# Side-chain swaps in a minibinder against a ferroxidase

The target was a ferroxidase from Opisthokonta, possibly a single domain of it.

Target sequence: MESLLTALETLVDEAADASYEVEYSSGVLTLKLGELGTYVINKQPPNKQIWLSSPTSGPKRYDYDVESGKWVYSRDGVSLGTLLEQELSSAFDKEIRFGIEPQDQGSA

Starting minibinder: PSELERELKELIEEIEDRFEKLAKRVFRRFIRELNAAGGNEEKKDRVIRQYVEAKNAISRELDAEIEEVKREFEELLAQ

Computed backbone of the complex, before any changes:
Amino acid sequence: MESLLTALETLVDEAADASYEVEYSSGVLTLKLGELGTYVINKQPPNKQIWLSSPTSGPKRYDYDVESGKWVYSRDGVSLGTLLEQELSSAFDKEIRFGIEPQDQGSA
Amino acid sequence: PSELERELKELIEEIEDRFEKLAKRVFRRFIRELNAAGGNEEKKDRVIRQYVEAKNAISRELDAEIEEVKREFEELLAQ
Repeated sequence: MESLLTALETLVDEAADASYEVEYSSGVLTLKLGELGTYVINKQPPNKQIWLSSPTSGPKRYDYDVESGKWVYSRDGVSLGTLLEQELSSAFDKEIRFGIEPQDQGSA
Repeated sequence: PSELERELKELIEEIEDRFEKLAKRVFRRFIRELNAAGGNEEKKDRVIRQYVEAKNAISRELDAEIEEVKREFEELLAQ
């Protein structure tokens, strides 16, 4: 969560748009992208999951995959990092990478 | 046995689909309440906490329904 928050803070600062905000409070990360909508990401400690609410793709629950070290959505196998990179790259009209492992580098 | 396993998988998928729709509804309500809070930091913090609690409750209900279905499946196999 901390590295994701740092990356998103950097993106919002670079965008220099007053309608874009990132906030982390009470274990909930809120990313506002103006007219694009609001992303909400929170950890769910009892289940050891991360929940994402995307204004684009909807709600998803991610489980930690120990072998890959990534948070993976069990219904399609796409990692949280990959989904966010894809959706945020479209939202910011540029290629976005978070500096954590992309999934395609972990596959042999 | 493969028919029972297929039915179990379909029931779990239906449960997950229903809870995804509920989570989307909770999210839309959260966005409305967050916007309605405006610049009131106390209201914003409360809205966020209520949203997390609602999602936690949804997750617990989802897990409980899945466990119940699995338990029923095991009882059928035991007969």

All structures and binding effects here are computed estimates that only experiments could confirm.

## Step 1: F30Q/I58G

Swapping F30Q/I58G into the binder decreased predicted affinity. Neither the starting design nor this variant had a reliable binding pose, so contacts offered no explanation. Both swaps removed hydrophobic bulk from a helix, and glycine also tends to destabilize helices, but their effects could not be separated. The start remained the incumbent, the best design so far.

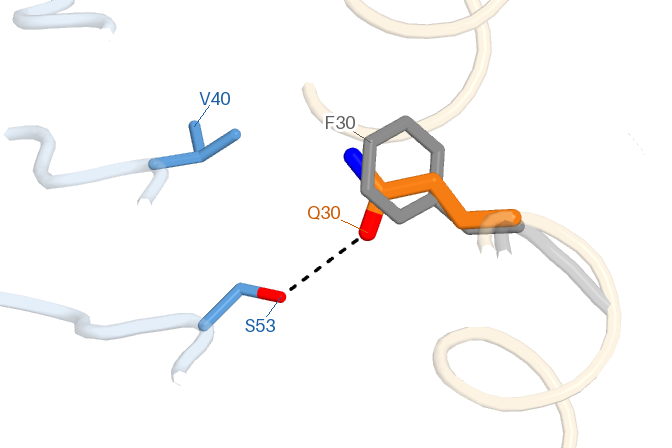
F30Q near target V40 and S53, with the old binder laid onto the new pose; close-ups show old side chains in gray, new ones in orange and target residues in blue. In every panel, a dashed line is a polar contact in that particular model; a bond that most other predictions lack is treated as absent in the text.

## Step 2: D45H/Y51L

With D45H/Y51L, predicted affinity was essentially unchanged. The pair removed an acid and an aromatic ring from the binder's second helix. The model still could not place either position dependably against the target, and the swaps were dropped.

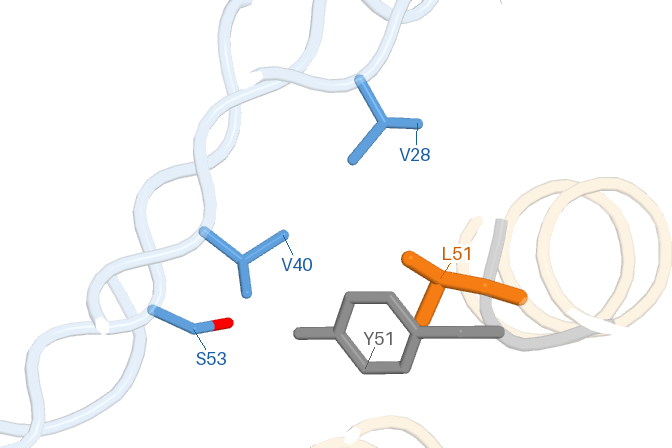
Y51L with target V28, V40 and S53.

## Step 3: I48T

I48T left predicted affinity about where it was. The smaller, more polar threonine on the second helix rested against target V28, whereas the isoleucine's placement had been uncertain. That contact brought no clear benefit, so I48 stayed.

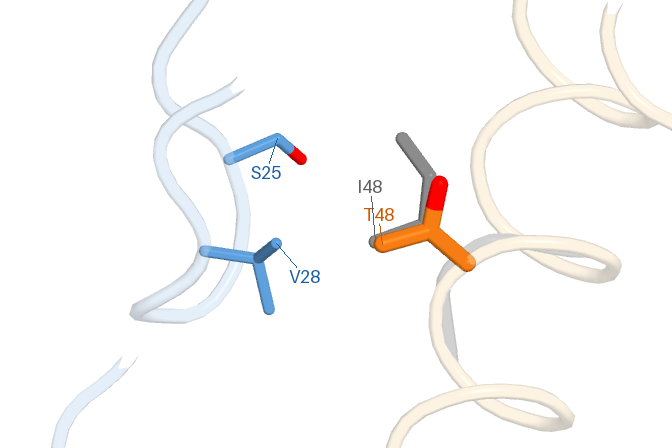
I48T with target S25 and V28.

## Step 4: S59P

Predicted affinity decreased with S59P. Neither version had a trustworthy pose to interpret. Proline lacks the backbone NH needed for helical hydrogen bonding, so it may have distorted the binder's second helix. The incumbent kept its serine.

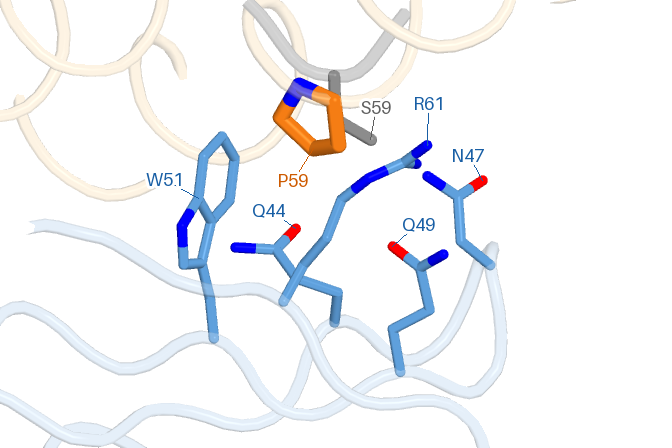
S59P with target Q44, N47, Q49, W51 and R61.

## Step 5: S59G

S59G made no appreciable difference to predicted affinity. Having no side chain to offer, the glycine only grazed target Q44, N47, W51 and R61. It was not retained.

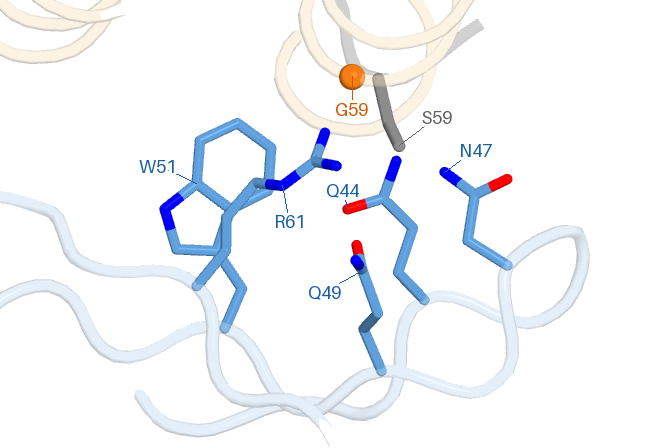
S59G with target Q44, N47, Q49, W51 and R61.

## Step 6: F27R

F27R, on the binder's first helix, decreased predicted affinity. The pose remained uncertain, leaving no contacts to compare. Trading an aromatic ring for a flexible, charged side chain may have cost useful hydrophobic surface, and the swap was discarded.

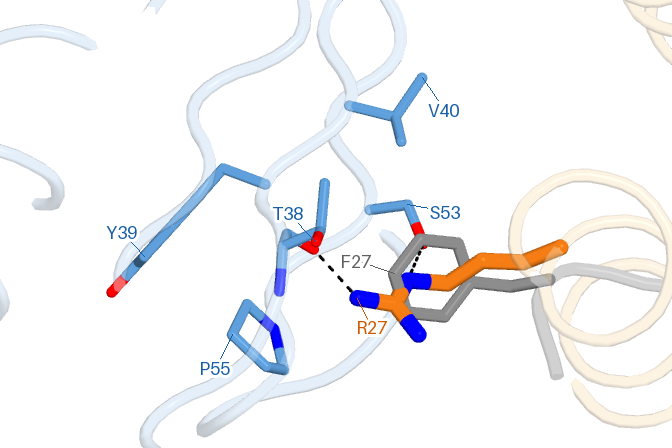
F27R with target T38, Y39, V40, S53 and P55.

## Step 7: Y51V

Predicted affinity held roughly steady after Y51V. As with leucine here, a smaller aliphatic side chain did not settle the pose. With the binder so poorly placed, this said little about what the position could contribute, and Y51 stayed.

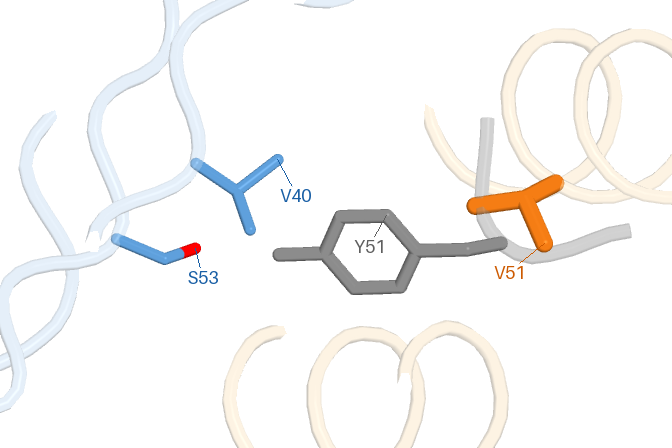
Y51V with target V40 and S53.

## Step 8: F27Y

F27Y increased predicted affinity and became the incumbent. The binder now had a well-defined pose, with Y27 lying against V40 and S53 on the target's strands and hydrogen-bonding to the backbone of target T38. Tyrosine kept the ring that arginine had lacked and added a hydroxyl, which plausibly fixed that ring in one place.

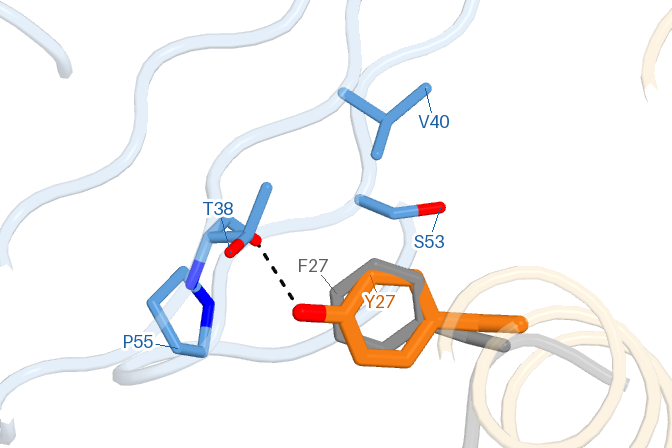
F27Y with target T38, V40, S53 and P55.

## Step 9: Y51H

Y51H brought a decrease in predicted affinity. In the incumbent, binder Y51 had packed against target V40 and hydrogen-bonded to target S53; with histidine, the pose became uncertain again. The smaller, more polar ring probably covered this patch less well, a shortfall that may have mattered only once the binder had a defined position. Tyrosine was kept.

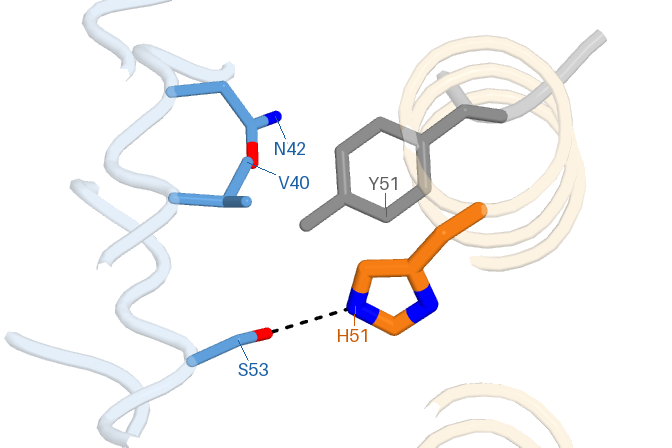
Y51H with target V40, N42 and S53.

## Step 10: E20D

Shortening a first-helix acid through E20D decreased predicted affinity. Binder E20 had leaned on target P59, hydrogen-bonded to target Y73 and formed a salt bridge with target R75. The aspartate variant could not be placed reliably. Since the charge was preserved, lost reach or aspartate's weaker helix preference was the likelier cause. The incumbent stood.

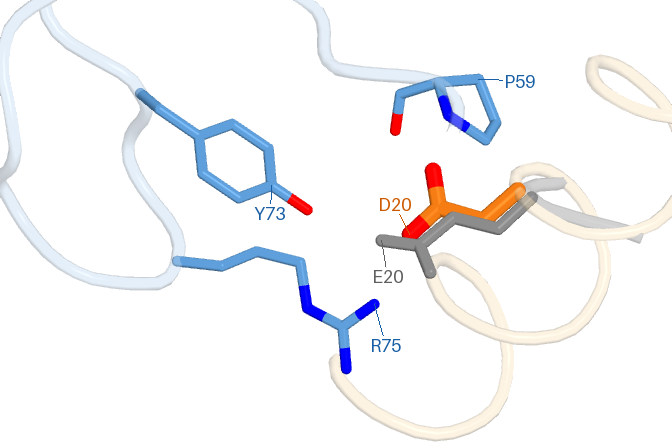
E20D with target P59, Y73 and R75, the variant laid onto the earlier design's pose.

## Step 11: K55M

Predicted affinity increased with K55M, which was carried forward. The second-helix lysine had hydrogen-bonded to target N42 and packed against target W51. Methionine kept only the packing, and its uncharged, flexible chain probably suited the tryptophan ring better.

The surroundings adjusted too. Binder A23 met target W51, while binder Y51 moved its hydrogen bond from target S53 to N42 and packed there as well. Packing was lost between binder E20 and target P59, and between binder S59 and target W51.

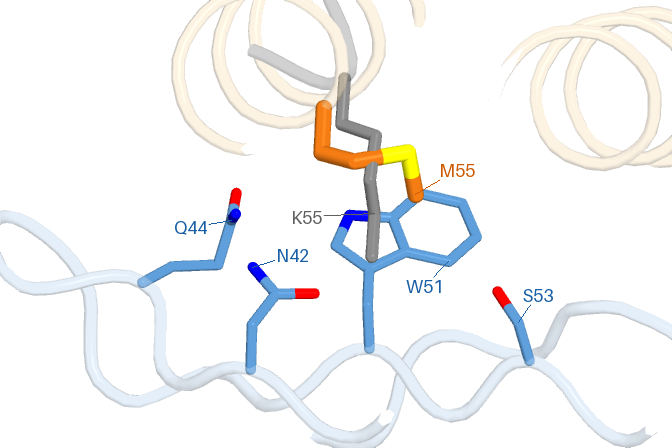
K55M with target N42, Q44, W51 and S53.

## Step 12: S59E

S59E decreased predicted affinity. Binder S59 had hydrogen-bonded to target Q44, W51 and R61, with a backbone hydrogen bond to R61 as well. Glutamate gave these up for a hydrogen bond to target N47 and packing against N47 and W51. It was apparently too long for the original network and formed no salt bridge with R61, so it was rejected.

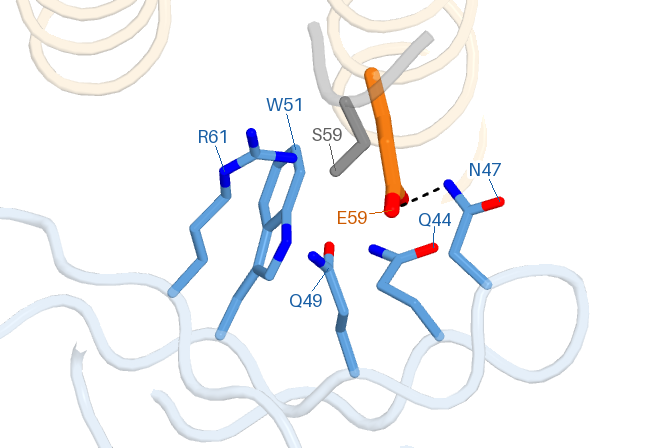
S59E with target Q44, N47, Q49, W51 and R61.

## Step 13: S59N

With S59N, predicted affinity increased, giving a new incumbent. Asparagine preserved hydrogen bonds to target W51 and R61, added one to Q49, and packed against Q44 instead of bonding to it. Binder L62 also came to rest on target W51. A compact amide, able to both donate and accept hydrogen bonds, seemed well matched to this polar cluster.

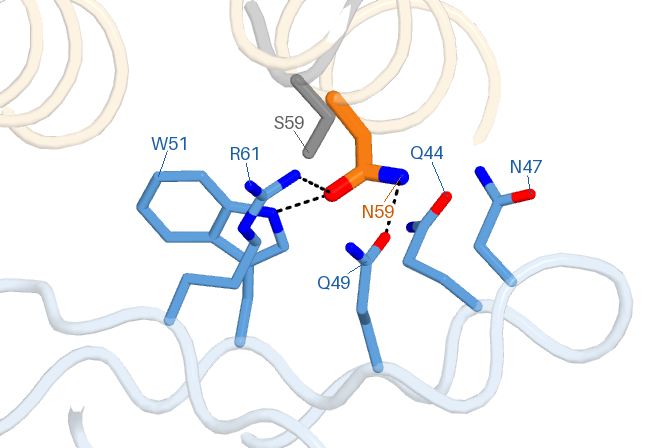
S59N with target Q44, N47, Q49, W51 and R61.

## Step 14: E13N

E13N had little effect on predicted affinity. The first-helix glutamate had only brushed target R75, and asparagine formed a hydrogen bond to it. Such a bond on an exposed loop may barely outweigh bonding to water. The incumbent retained E13.

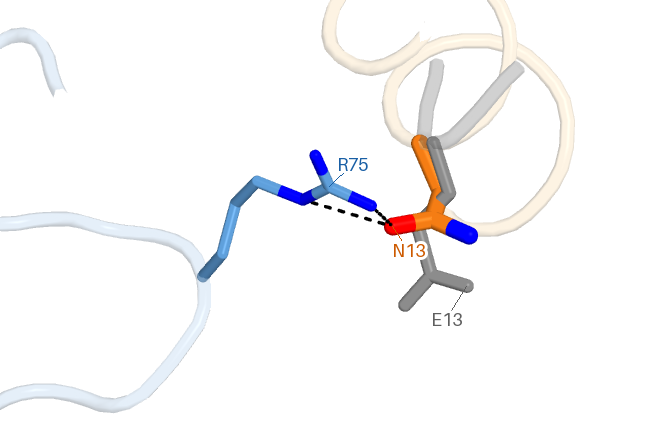
E13N with target R75.

## Step 15: N59Q

N59Q caused a large decrease in predicted affinity. Glutamine still packed against target Q44 and hydrogen-bonded to Q49 and W51, but it lost R61, and the pose shifted. Binder E16 left target R75 for a salt bridge with R61. Binder Y27 traded its bond to the target's T38 backbone for one to the S54 backbone, and packed against target P59.

As with glutamate, the side chain was probably too long, here enough to displace distant contacts. N59 stayed.

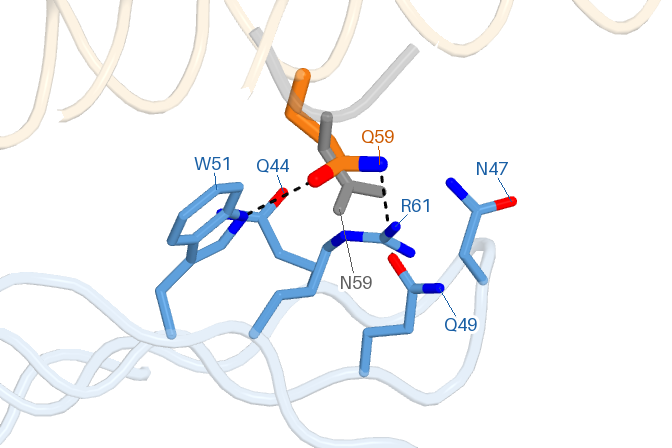
N59Q with target Q44, N47, Q49, W51 and R61.

## Step 16: E20R/K24L

Together, E20R/K24L increased predicted affinity, and both entered the incumbent. Binder R20 gave up glutamate's links to target Y73 and R75 and hydrogen-bonded to the backbone of target P59, at the price of sitting near the like charge of R75. Binder L24 packed against that proline as lysine had, perhaps offering a better nonpolar partner.

Elsewhere, binder E13 gained packing and a backbone hydrogen bond with target R75, binder E16 lost its packing there, and binder D63 bonded to target Q49. Neither swap could be credited individually.

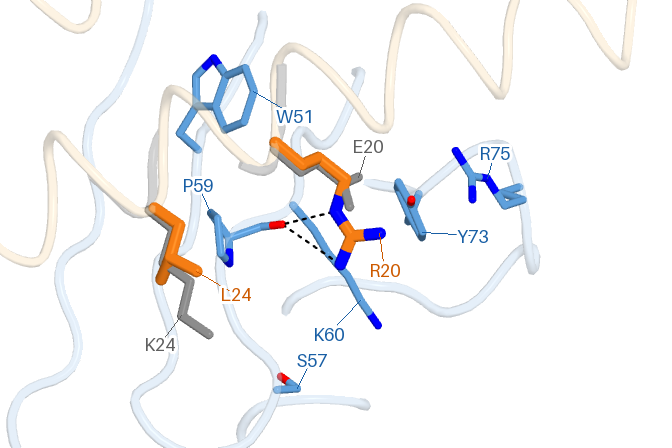
E20R/K24L with target W51, S57, P59, K60, Y73 and R75.

## Step 17: R20E/A57R

Predicted affinity barely moved with R20E/A57R. The restored glutamate exchanged the bond to the target's P59 backbone for its former links to Y73 and R75. Binder E16 regained its packing on target R75, while binder E13 lost its hold there. Position 57, on the second helix, made no lasting target contact as either residue.

This hinted that either long side chain served at position 20 and that L24 mattered in the previous gain, although A57R clouded the comparison. The incumbent was unchanged.

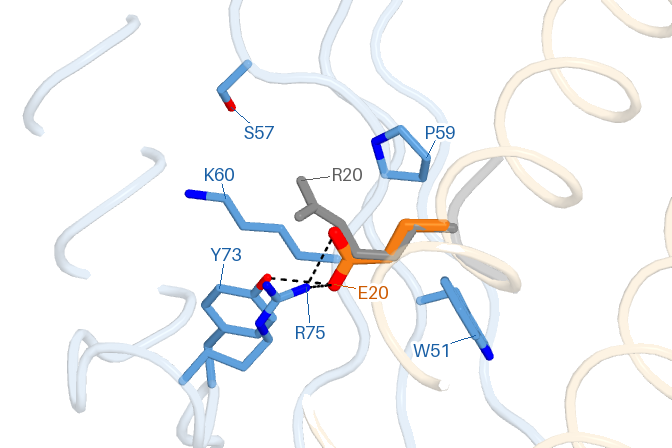
R20E with target W51, S57, P59, K60, Y73 and R75.

## Step 18: E16I

Predicted affinity decreased sharply with E16I. The first-helix glutamate's salt bridge to target R75 disappeared, and isoleucine packed against target P46 instead. Hydrogen bonds from binder E13 to target R75 and from binder D63 to target Q49 also vanished. The charge pair had probably helped align the wider interface, and E16 was kept.

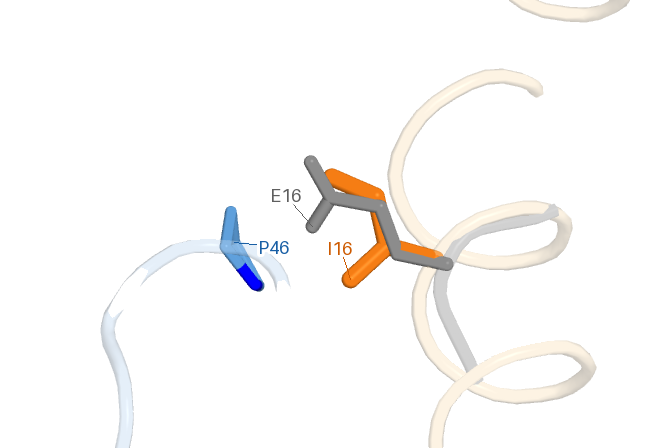
E16I with target P46, the old binder laid onto the new pose.

## Step 19: E13N

Tried on the updated incumbent, E13N again left predicted affinity about level. Asparagine preserved the packing and backbone hydrogen bond with target R75 and added another hydrogen bond to it. The extra bond again brought no evident reward, and the swap was not adopted.

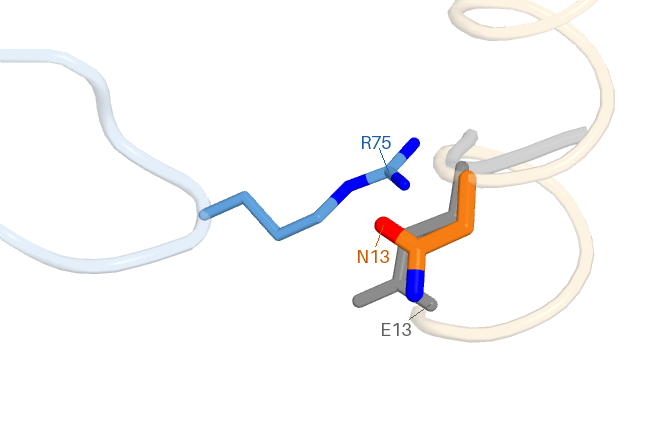
E13N with target R75.

## The resulting design and what the target wants

The best design came from step 16 and carried E20R/K24L/F27Y/K55M/S59N. It had a confidently modelled interface and a large increase in predicted affinity over the start.

Final minibinder: PSELERELKELIEEIEDRFRKLALRVYRRFIRELNAAGGNEEKKDRVIRQYVEAMNAINRELDAEIEEVKREFEELLAQ

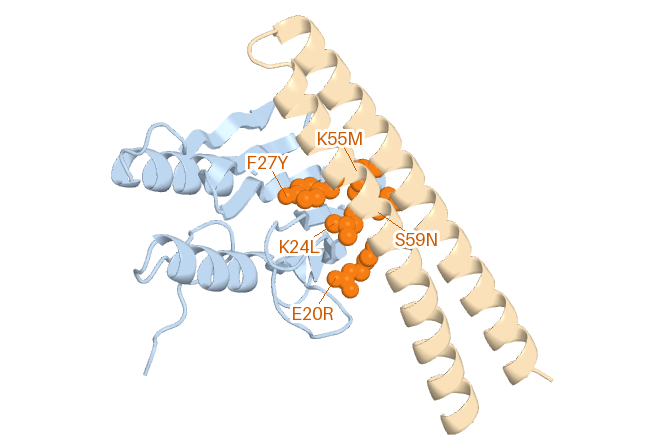
The final complex, with the target in pale blue, the binder in pale orange and side chains differing from the start as orange spheres.

The predictions favor aromatic and nonpolar side chains across the target's strands. Tyrosine at binder position 27 supplies both packing and a bond to the target's T38 backbone, while binder Y51 covers target V28, V40 and N42. Methionine suits binder position 55, joining binder A23, I58 and L62 around target W51. Binder L24 rests on target P59, though its benefit was never isolated.

At the polar contacts, the predictions favor matching length and charge. Binder position 59 does best with asparagine among target Q44, Q49, W51 and R61. Position 16 wants an acid facing target R75, which binder D17 also pairs with. Position 20 appears to accept a long side chain of either charge, and position 13 takes glutamate or asparagine about equally.

The computed results argue against arginine at binder position 27, histidine at 51, aspartate at 20, and proline or glutamate at 59. Above all, they disfavor lengthening the amide at 59 to glutamine or replacing the acid at 16 with isoleucine.